The starting design is an antibody Fv directed at the regulatory protein Cro of Escherichia phage lambda.

Target sequence: MEQRITLKDYAMRFGQTKTAKDLGVYQSAINKAIHAGRKIFLTINADGSVYAEEVKPFPSNKKTTA

Starting design: VH: EVQLVQSGAEVKKPGESLKISCKGSGYTFTDYPIGWVRQMPGKGLEWMGMINPKDSNTYYSEKFKVQVTISADKSISTAYLQWSSLKASDTAMYYCARYLPGLGSTNAYWGQGTLVTVSS VL: DIVMTQTPLSLSVTPGQPASISCRSSQSVQLTNGLTFLHWYLQKPGQSPQLLIYEASNRASGVPDRFSGSGSGTDFTLKISRVEAEDVGVYYCMQDLSSPWTFGQGTKVEIK

Predicted structure:
């Protein structure tokens, strides 16, 4: 069973630079995702490695009104 | 030894600005987040927000987001809490605290508190 | 926001007797792997808060072993096996899993 914490809450604890290193992305990508309010959750594995998943609405694009 | 020393008590009038400080010593300032906690007279503790001095990123409780500004000057190992326009309801004790947040925090150091009194 | 509810809010204890303080969170502050984001602080009269128990059950450095913490999920307890005069103050539980980090209302412990 994997634990989940939001990207924002993880970055608050560890800093955005370490969060970026842990996820293998640039720090600017972390900052943009947090400011955009993206729903990203991190799973912390037993060995300390982390994975991220983004939750998006389905459907992600509503039909255009006529 | 790890110490957080806050600026002295303040007596202000509504509408005045104020910036209070929290100076960290005995450790590498940029390695630890600094948070601010409010305690209104006779009331409990409220987390206001925090800053990571290494990258200057700040995080606010929504309640305080437009009320205060949190900042730091890492060249003098000092964090700040600031108001552009004080209200009487800002009368409270304000603490800074160094967190070792995350999965295994073992020590939390607190400043001595700064009493802010806002009255006409 | 995660709401932390303490009971009782006030406790008057005969010296040498036990005390127990309950903290309930509005949602789990414990991850599925057991990591627990629940901490206890003591604020003695006229002092800053001090960390007492971290991660539900671990005593902070220098905290006497008469203090113990237990609980899981949403229900947590702080126990003092024998209350001493120096234990007087307000006890707060606190969660730091989800921003904003929140405290309980506090439990005032006094000697009768």
């Amino acid at each position: 069973m994997e634990q989940r914490i939001t990207l924002k809450d993880y970055a608050m604890r560890f800093g955005q630079t370490k969060t970026a290193k842990d996820l293998g992305v640039y720090q600017s990508a972390i900052n943009k995702a947090i400011h955009a309010g993206r729903k990203i959750f991190l799973t912390i594995n037993a060995d300390g490695s982390v994975y991220a998943e983004e939750v998006k609405p389905f459907p992600s694009n509503k039909k255009t009104t006529a | 030894e790890v110490q957080l020393v806050q600026s002295g008590a303040e007596v202000k009038k509504p509408g005045e600005s104020l910036k209070i400080s929290c100076k960290g010593s005995g450790y590498t300032f940029t390695d630890y987040p600094i948070g601010w906690v409010r305690q209104m007279p006779g009331k409990g503790l409220e987390w206001m927000g925090m800053i990571n001095p290494k990258d200057s990123n700040t995080y606010y409780s929504e309640k305080f987001k437009v009320q205060v500004t949190i900042s730091a000057d890492k060249s003098i190992s000092t964090a700040y809490l600031q108001w552009s326009s004080l209200k009487a309801s800002d009368t409270a004790m304000y603490y800074c605290a160094r967190y070792l947040p995350g999965l295994g925090s073992t020590n939390a150091y607190w400043g001595q508190g700064t009493l802010v009194t806002v009255s006409s | 926001d995660i709401v932390m509810t303490q009971t009782p809010l006030s406790l008057s204890v005969t010296p040498g007797q036990p005390a127990s303080i309950s903290c309930r969170s509005s949602q789990s502050v414990q991850l599925t792997n057991g990591l627990t984001f629940l901490h206890w602080y003591l604020q003695k009269p006229g002092q800053s808060p001090q960390l007492l128990i971290y991660e539900a059950s671990n005593r902070a450095s220098g905290v006497p072993d008469r203090f113990s913490g237990s609980g899981s999920g949403t229900d947590f307890t702080l126990k003092i096996s024998r209350v001493e005069a120096e234990d007087v103050g307000v006890y707060y539980c606190m969660q730091d899993l989800s921003s904003p980090w929140t405290f309980g209302q506090g439990t005032k412990v006094e000697i009768k």

Binder residues carry the prefix H: (heavy chain) or L: (light chain) and are numbered sequentially along each chain; residues without a prefix are the target's. All structures and binding outcomes here are computed, not measured.

The Fv sits over the target's first helix. H:W47, H:M50, H:Y59, L:S99 and L:W101 surround M12, while R13 lies against L:F37 and forms a salt bridge with L:D96. H:L103 rests on F14 and I44, CDR-H2 reaches Q16, and the light chain meets the N-terminal segment at Q3 and I5. Each variant is built on, and compared with, the best design so far, called the template.

## Variant 1: L:L31R

The model returns severely impaired binding for L:L31R. The CDR-L1 leucine lies against Q3, but with arginine the complex cannot be placed reliably. A long, charged side chain may be a poor substitute for a compact nonpolar one here. The leucine stays.

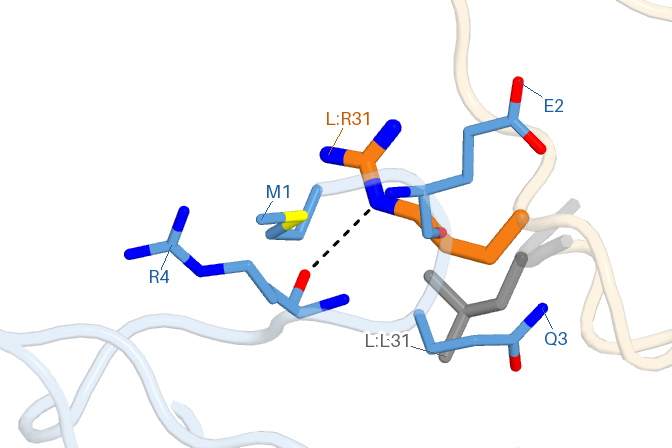
L:L31R near M1, E2, Q3 and R4, with the old side chain gray, the new one orange and target residues blue. Throughout, dashed lines are the polar contacts of just the one model drawn; the discussion ignores those that don't recur across predictions.

## Variant 2: L:Q30L

With L:Q30L, binding rises, according to the model. The glutamine has no lasting contact, whereas leucine rests against E2 and hydrogen-bonds to Q3, backbone to backbone. L:S28 gains a bond to the M1 backbone, although L:L31 leaves Q3 and L:L97 leaves I5. CDR-L1 appears to settle differently along the target's N-terminus. This variant becomes the template.

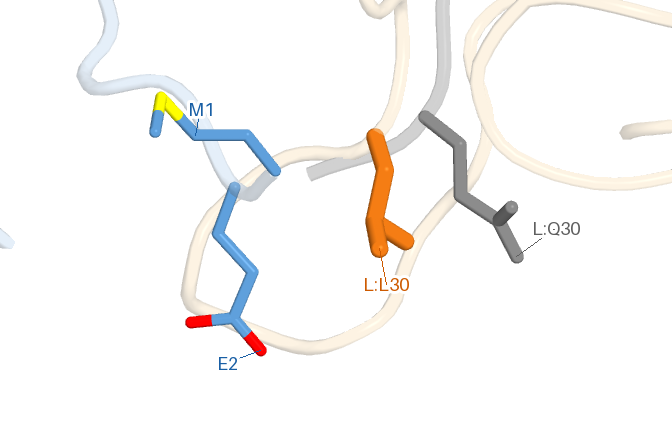
L:Q30L beside target M1 and E2.

## Variant 3: L:D96K

With L:D96K in place, the binder is expected to bind about the same. This CDR-L3 position keeps its backbone hydrogen bond to R13 but loses the salt bridge, and the contacts of L:F37 and H:G102 with R13 also disappear. These losses do not explain why a charge reversal is tolerated. The template keeps aspartate.

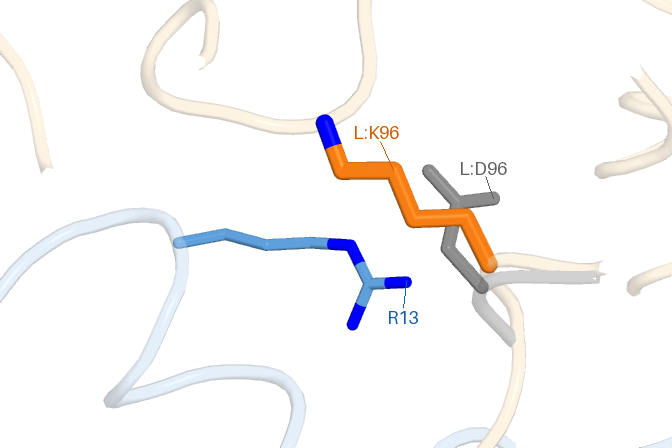
L:D96K beside target R13.

## Variant 4: H:Y59Q

As for H:Y59Q, predicted binding ends up much as before. Like tyrosine, glutamine lies against K8 and M12, but it trades the hydrogen bond to Q16 for bonds to D9 and the K8 backbone. Nearby, M12 loses H:W47 and gains H:N57. The exchanges may cancel, and the edit is set aside.

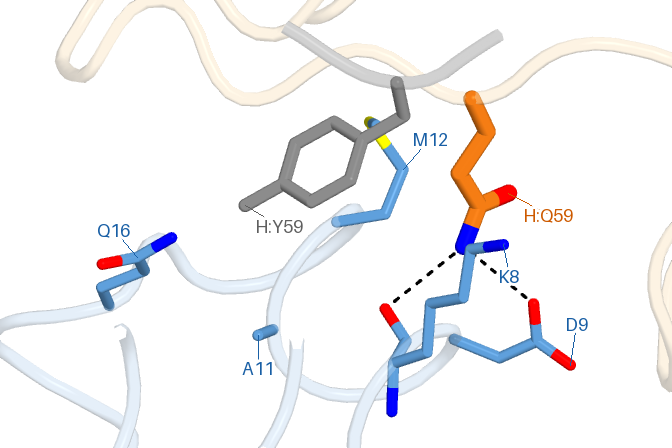
H:Y59Q among target K8, D9, A11, M12 and Q16.

## Variant 5: H:N57D

Assessed against the target, H:N57D shows essentially no change in computed affinity. Aspartate stays against Q16 and adds a hydrogen bond to its backbone, while H:D55 bonds to T17. The loss of bonds from H:N52 to M12 and from H:G102 to R13 may offset these gains. Asparagine is retained.

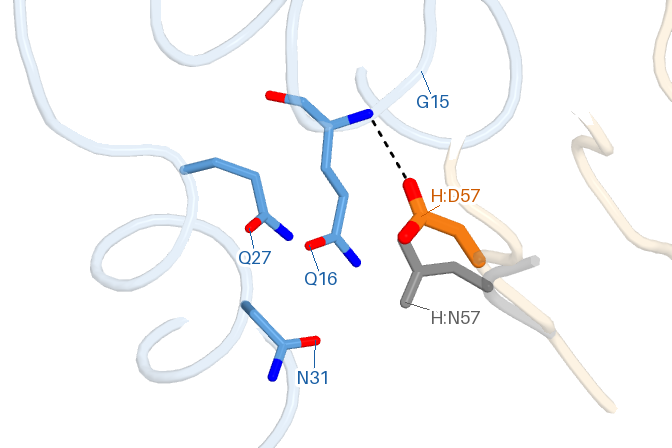
H:N57D with target G15, Q16, Q27 and N31.

## Variant 6: L:S99Y

In the model, L:S99Y seems to hurt binding badly. The CDR-L3 serine makes a backbone hydrogen bond to D9 and sits against M12; the tyrosine variant yields no trustworthy binding geometry. There is probably too little room for a ring so close to the helix. Serine stays.

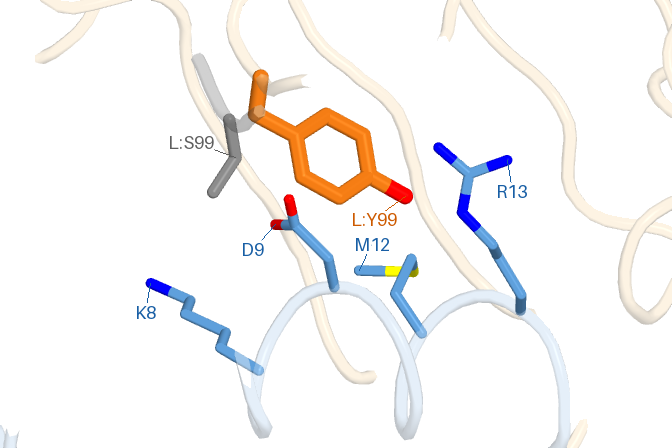
L:S99Y near target K8, D9, M12 and R13.

## Variant 7: H:G102W

The model reports essentially unaltered binding for H:G102W. In CDR-H3, glycine's backbone hydrogen bond to R13 gives way to a tryptophan that only grazes F14, while H:P33 comes against R13. The large ring apparently finds little surface to bury, and it is not carried forward.

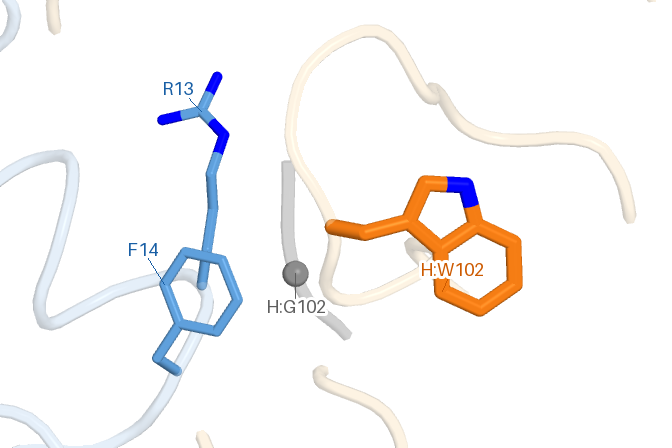
H:G102W beside target R13 and F14.

## Variant 8: H:Y99R

When H:Y99R is tried, modelled binding rises. The CDR-H3 tyrosine has no stable contact, and arginine puts a positive charge near R13, which would ordinarily be unfavorable. Meanwhile, H:L103 replaces H:G102 in making a backbone hydrogen bond to R13, and H:N52 loses its bond to M12. A shift of the loop may help, but the contacts do not clearly explain the gain. This variant becomes the template.

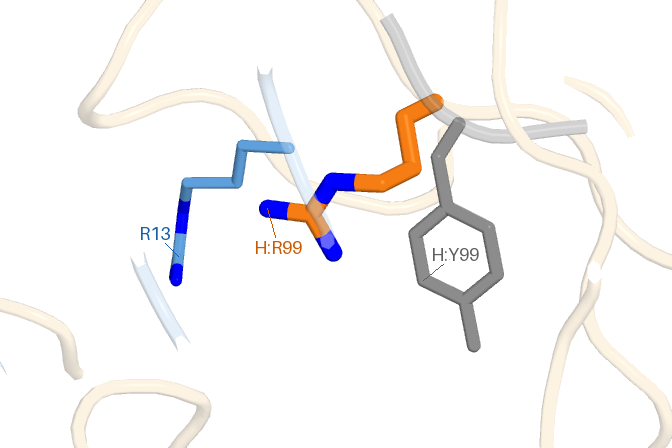
H:Y99R near target R13.

## Variant 9: H:D55E

Carrying H:D55E, the binder is expected to bind worse. The CDR-H2 aspartate hydrogen-bonds to the Q16 backbone. Glutamate keeps that bond, adds bonds to T17 and lies against G15 and Q16. The richer contacts do not account for the decline; ordering and desolvating a longer charged side chain may cost more than they repay. Aspartate stays.

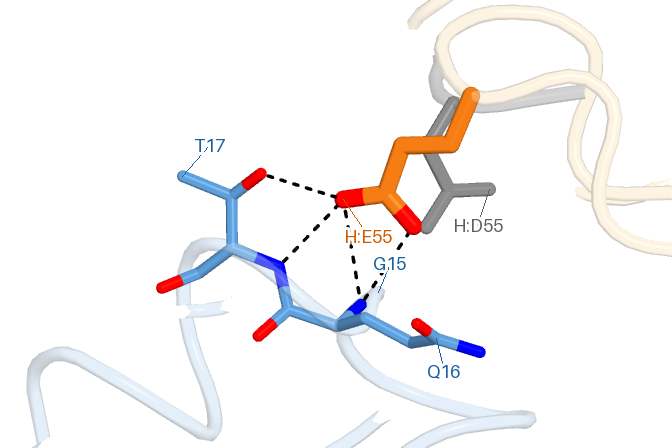
H:D55E alongside target G15, Q16 and T17.

## Variant 10: L:W101Y

As for L:W101Y, the binder is predicted to bind about as well as before. Both rings cover M12 and hydrogen-bond to D9, and tyrosine also bonds to R13. Either aromatic side chain seems able to fill this CDR-L3 role. The template keeps tryptophan.

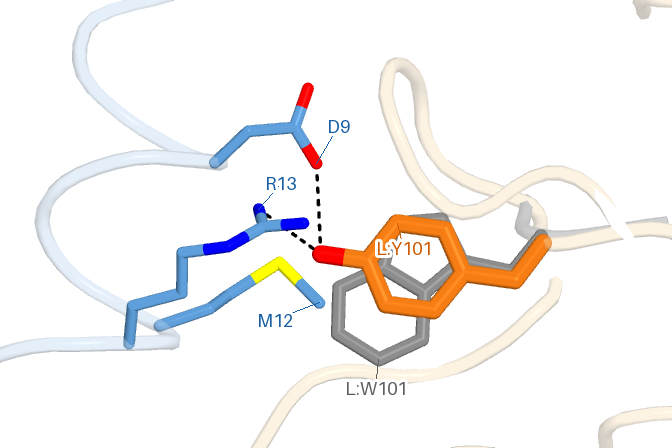
L:W101Y with target D9, M12 and R13.

## Variant 11: H:N52V

H:N52V brings a gain in computed affinity. In the template, this CDR-H2 asparagine only skims the stretch from A11 to G15, whereas valine settles against M12. Replacing an underused polar group with a small nonpolar one probably improves the enclosure around the methionine. The edit joins the template.

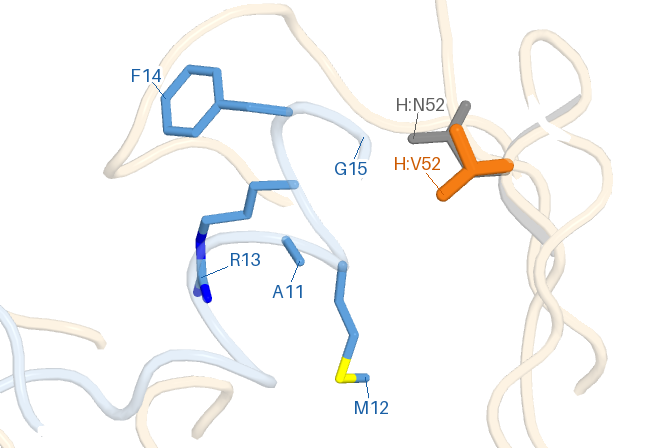
H:N52V facing target A11 through G15.

## Variant 12: L:L31Q

L:L31Q appears to hurt predicted binding greatly. In the current template the leucine rests on R4 and I5, while glutamine makes only glancing contact with the N-terminal segment, L42 and I44. Some contacts form elsewhere, but H:V52 leaves M12 and L:F37 leaves R13. Together with the arginine result, this suggests that the position needs a hydrophobic side chain. Leucine stays.

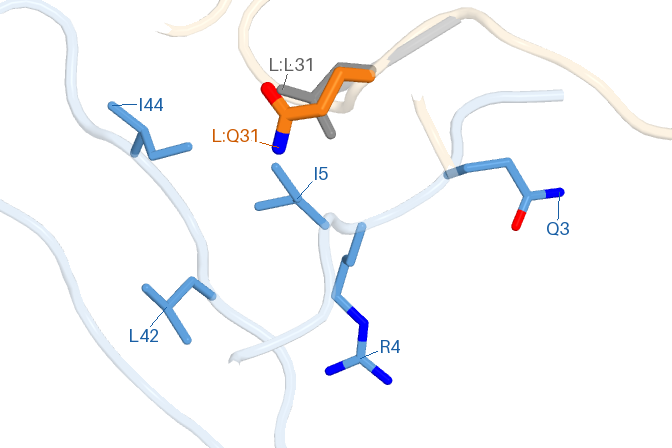
L:L31Q near target Q3, R4, I5, L42 and I44.

## Variant 13: L:W101Y

For L:W101Y, now alongside H:V52, the model again gives essentially unaltered binding. Tyrosine covers M12 and bonds to R13 in place of D9, while L:S99 gains a bond to D9. Aromatic contact with M12 may matter more than the choice of polar partner. The template is unchanged.

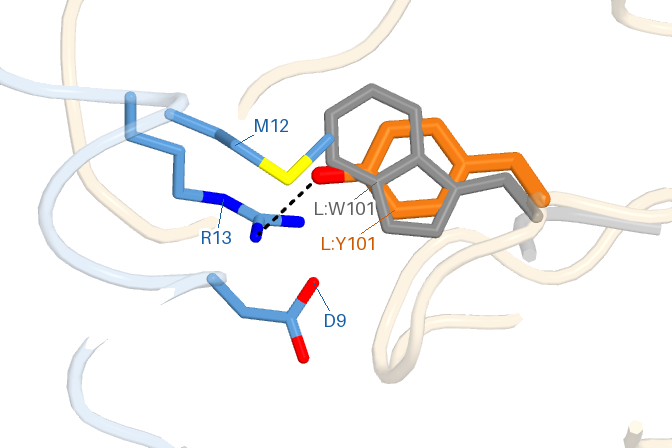
L:W101Y beside target D9, M12 and R13.

## Variant 14: L:L30Y

With L:L30Y, binding drops in the model. Tyrosine preserves both the contact with E2 and the backbone pairing with Q3, so the contacts do not explain the drop. Leucine's smaller, aliphatic shape may simply fit better, and it is retained.

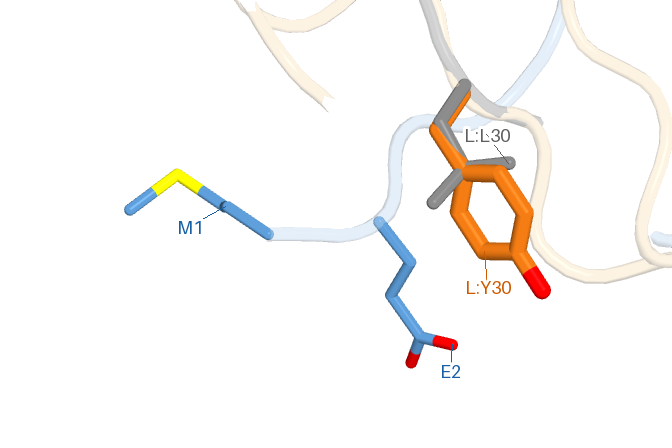
L:L30Y beside target M1 and E2.

## Variant 15: L:S98Q

With L:S98Q in place, expected binding is about the same. Serine and glutamine alike only brush D9, suggesting a peripheral position. Elsewhere, L:S99 gains a bond to D9, while H:P33 leaves R13 and H:L103 leaves I44. The edit is not kept.

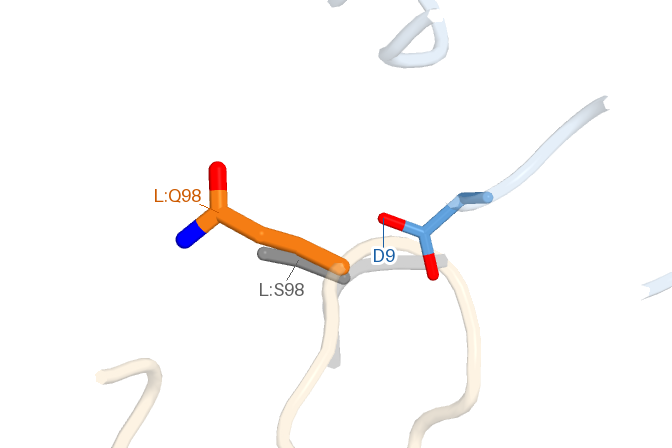
L:S98Q near target D9.

## Variant 16: L:L30Q

As for L:L30Q, which restores the starting residue, predicted binding ends up worse. Glutamine keeps the backbone pairing with Q3 but no longer rests on E2; L:T32 also leaves E2, and H:V52 leaves M12. Leucine's advantage therefore seems to extend beyond the backbone bond, and it stays.

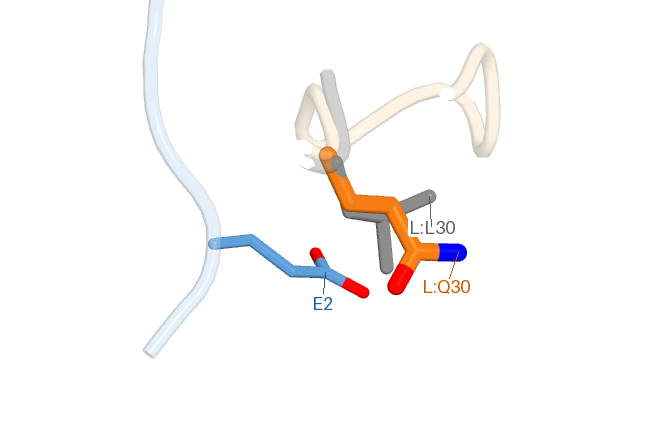
L:L30Q beside target E2.

## What the target wants from a binder

The best design is variant 11, which combines L:Q30L, H:Y99R and H:N52V. It is predicted to bind far better than the starting design, and its interface is modelled with confidence.

Final design: VH: EVQLVQSGAEVKKPGESLKISCKGSGYTFTDYPIGWVRQMPGKGLEWMGMIVPKDSNTYYSEKFKVQVTISADKSISTAYLQWSSLKASDTAMYYCARRLPGLGSTNAYWGQGTLVTVSS VL: DIVMTQTPLSLSVTPGQPASISCRSSQSVLLTNGLTFLHWYLQKPGQSPQLLIYEASNRASGVPDRFSGSGSGTDFTLKISRVEAEDVGVYYCMQDLSSPWTFGQGTKVEIK

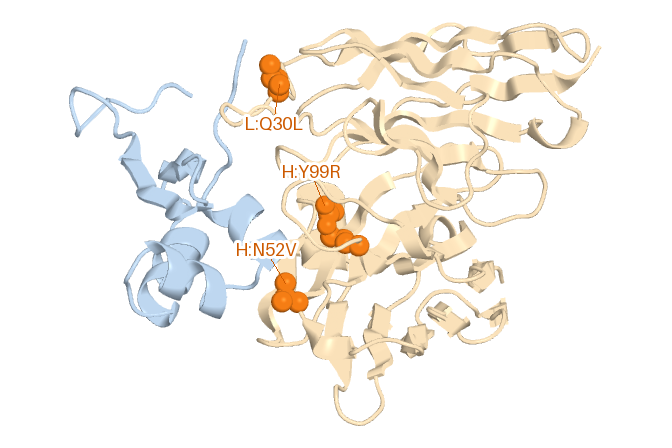
The final complex, with the target pale blue, the binder pale orange and side chains that differ from the start as orange spheres.

The predictions favor a largely nonpolar enclosure for M12, built from H:W47, H:M50, H:V52, H:Y59 and an aromatic residue at L:101, with the small L:S99 close to the helix. Along the N-terminal segment, they favor leucines at L:30 and L:31, accompanied by backbone pairing with Q3. H:L103 supplies hydrophobic contact with F14 and I44.

Around R13, charge alone is a poor guide: arginine is favored over tyrosine at H:99, and the L:D96 salt bridge appears dispensable in the template where it is tested. Extra hydrogen bonds near Q16 and T17 bring no predicted gain.

The predictions argue most strongly against arginine or glutamine at L:31 and a bulky tyrosine at L:99. They also disfavor tyrosine or glutamine at L:30 and lengthening H:D55 to glutamate.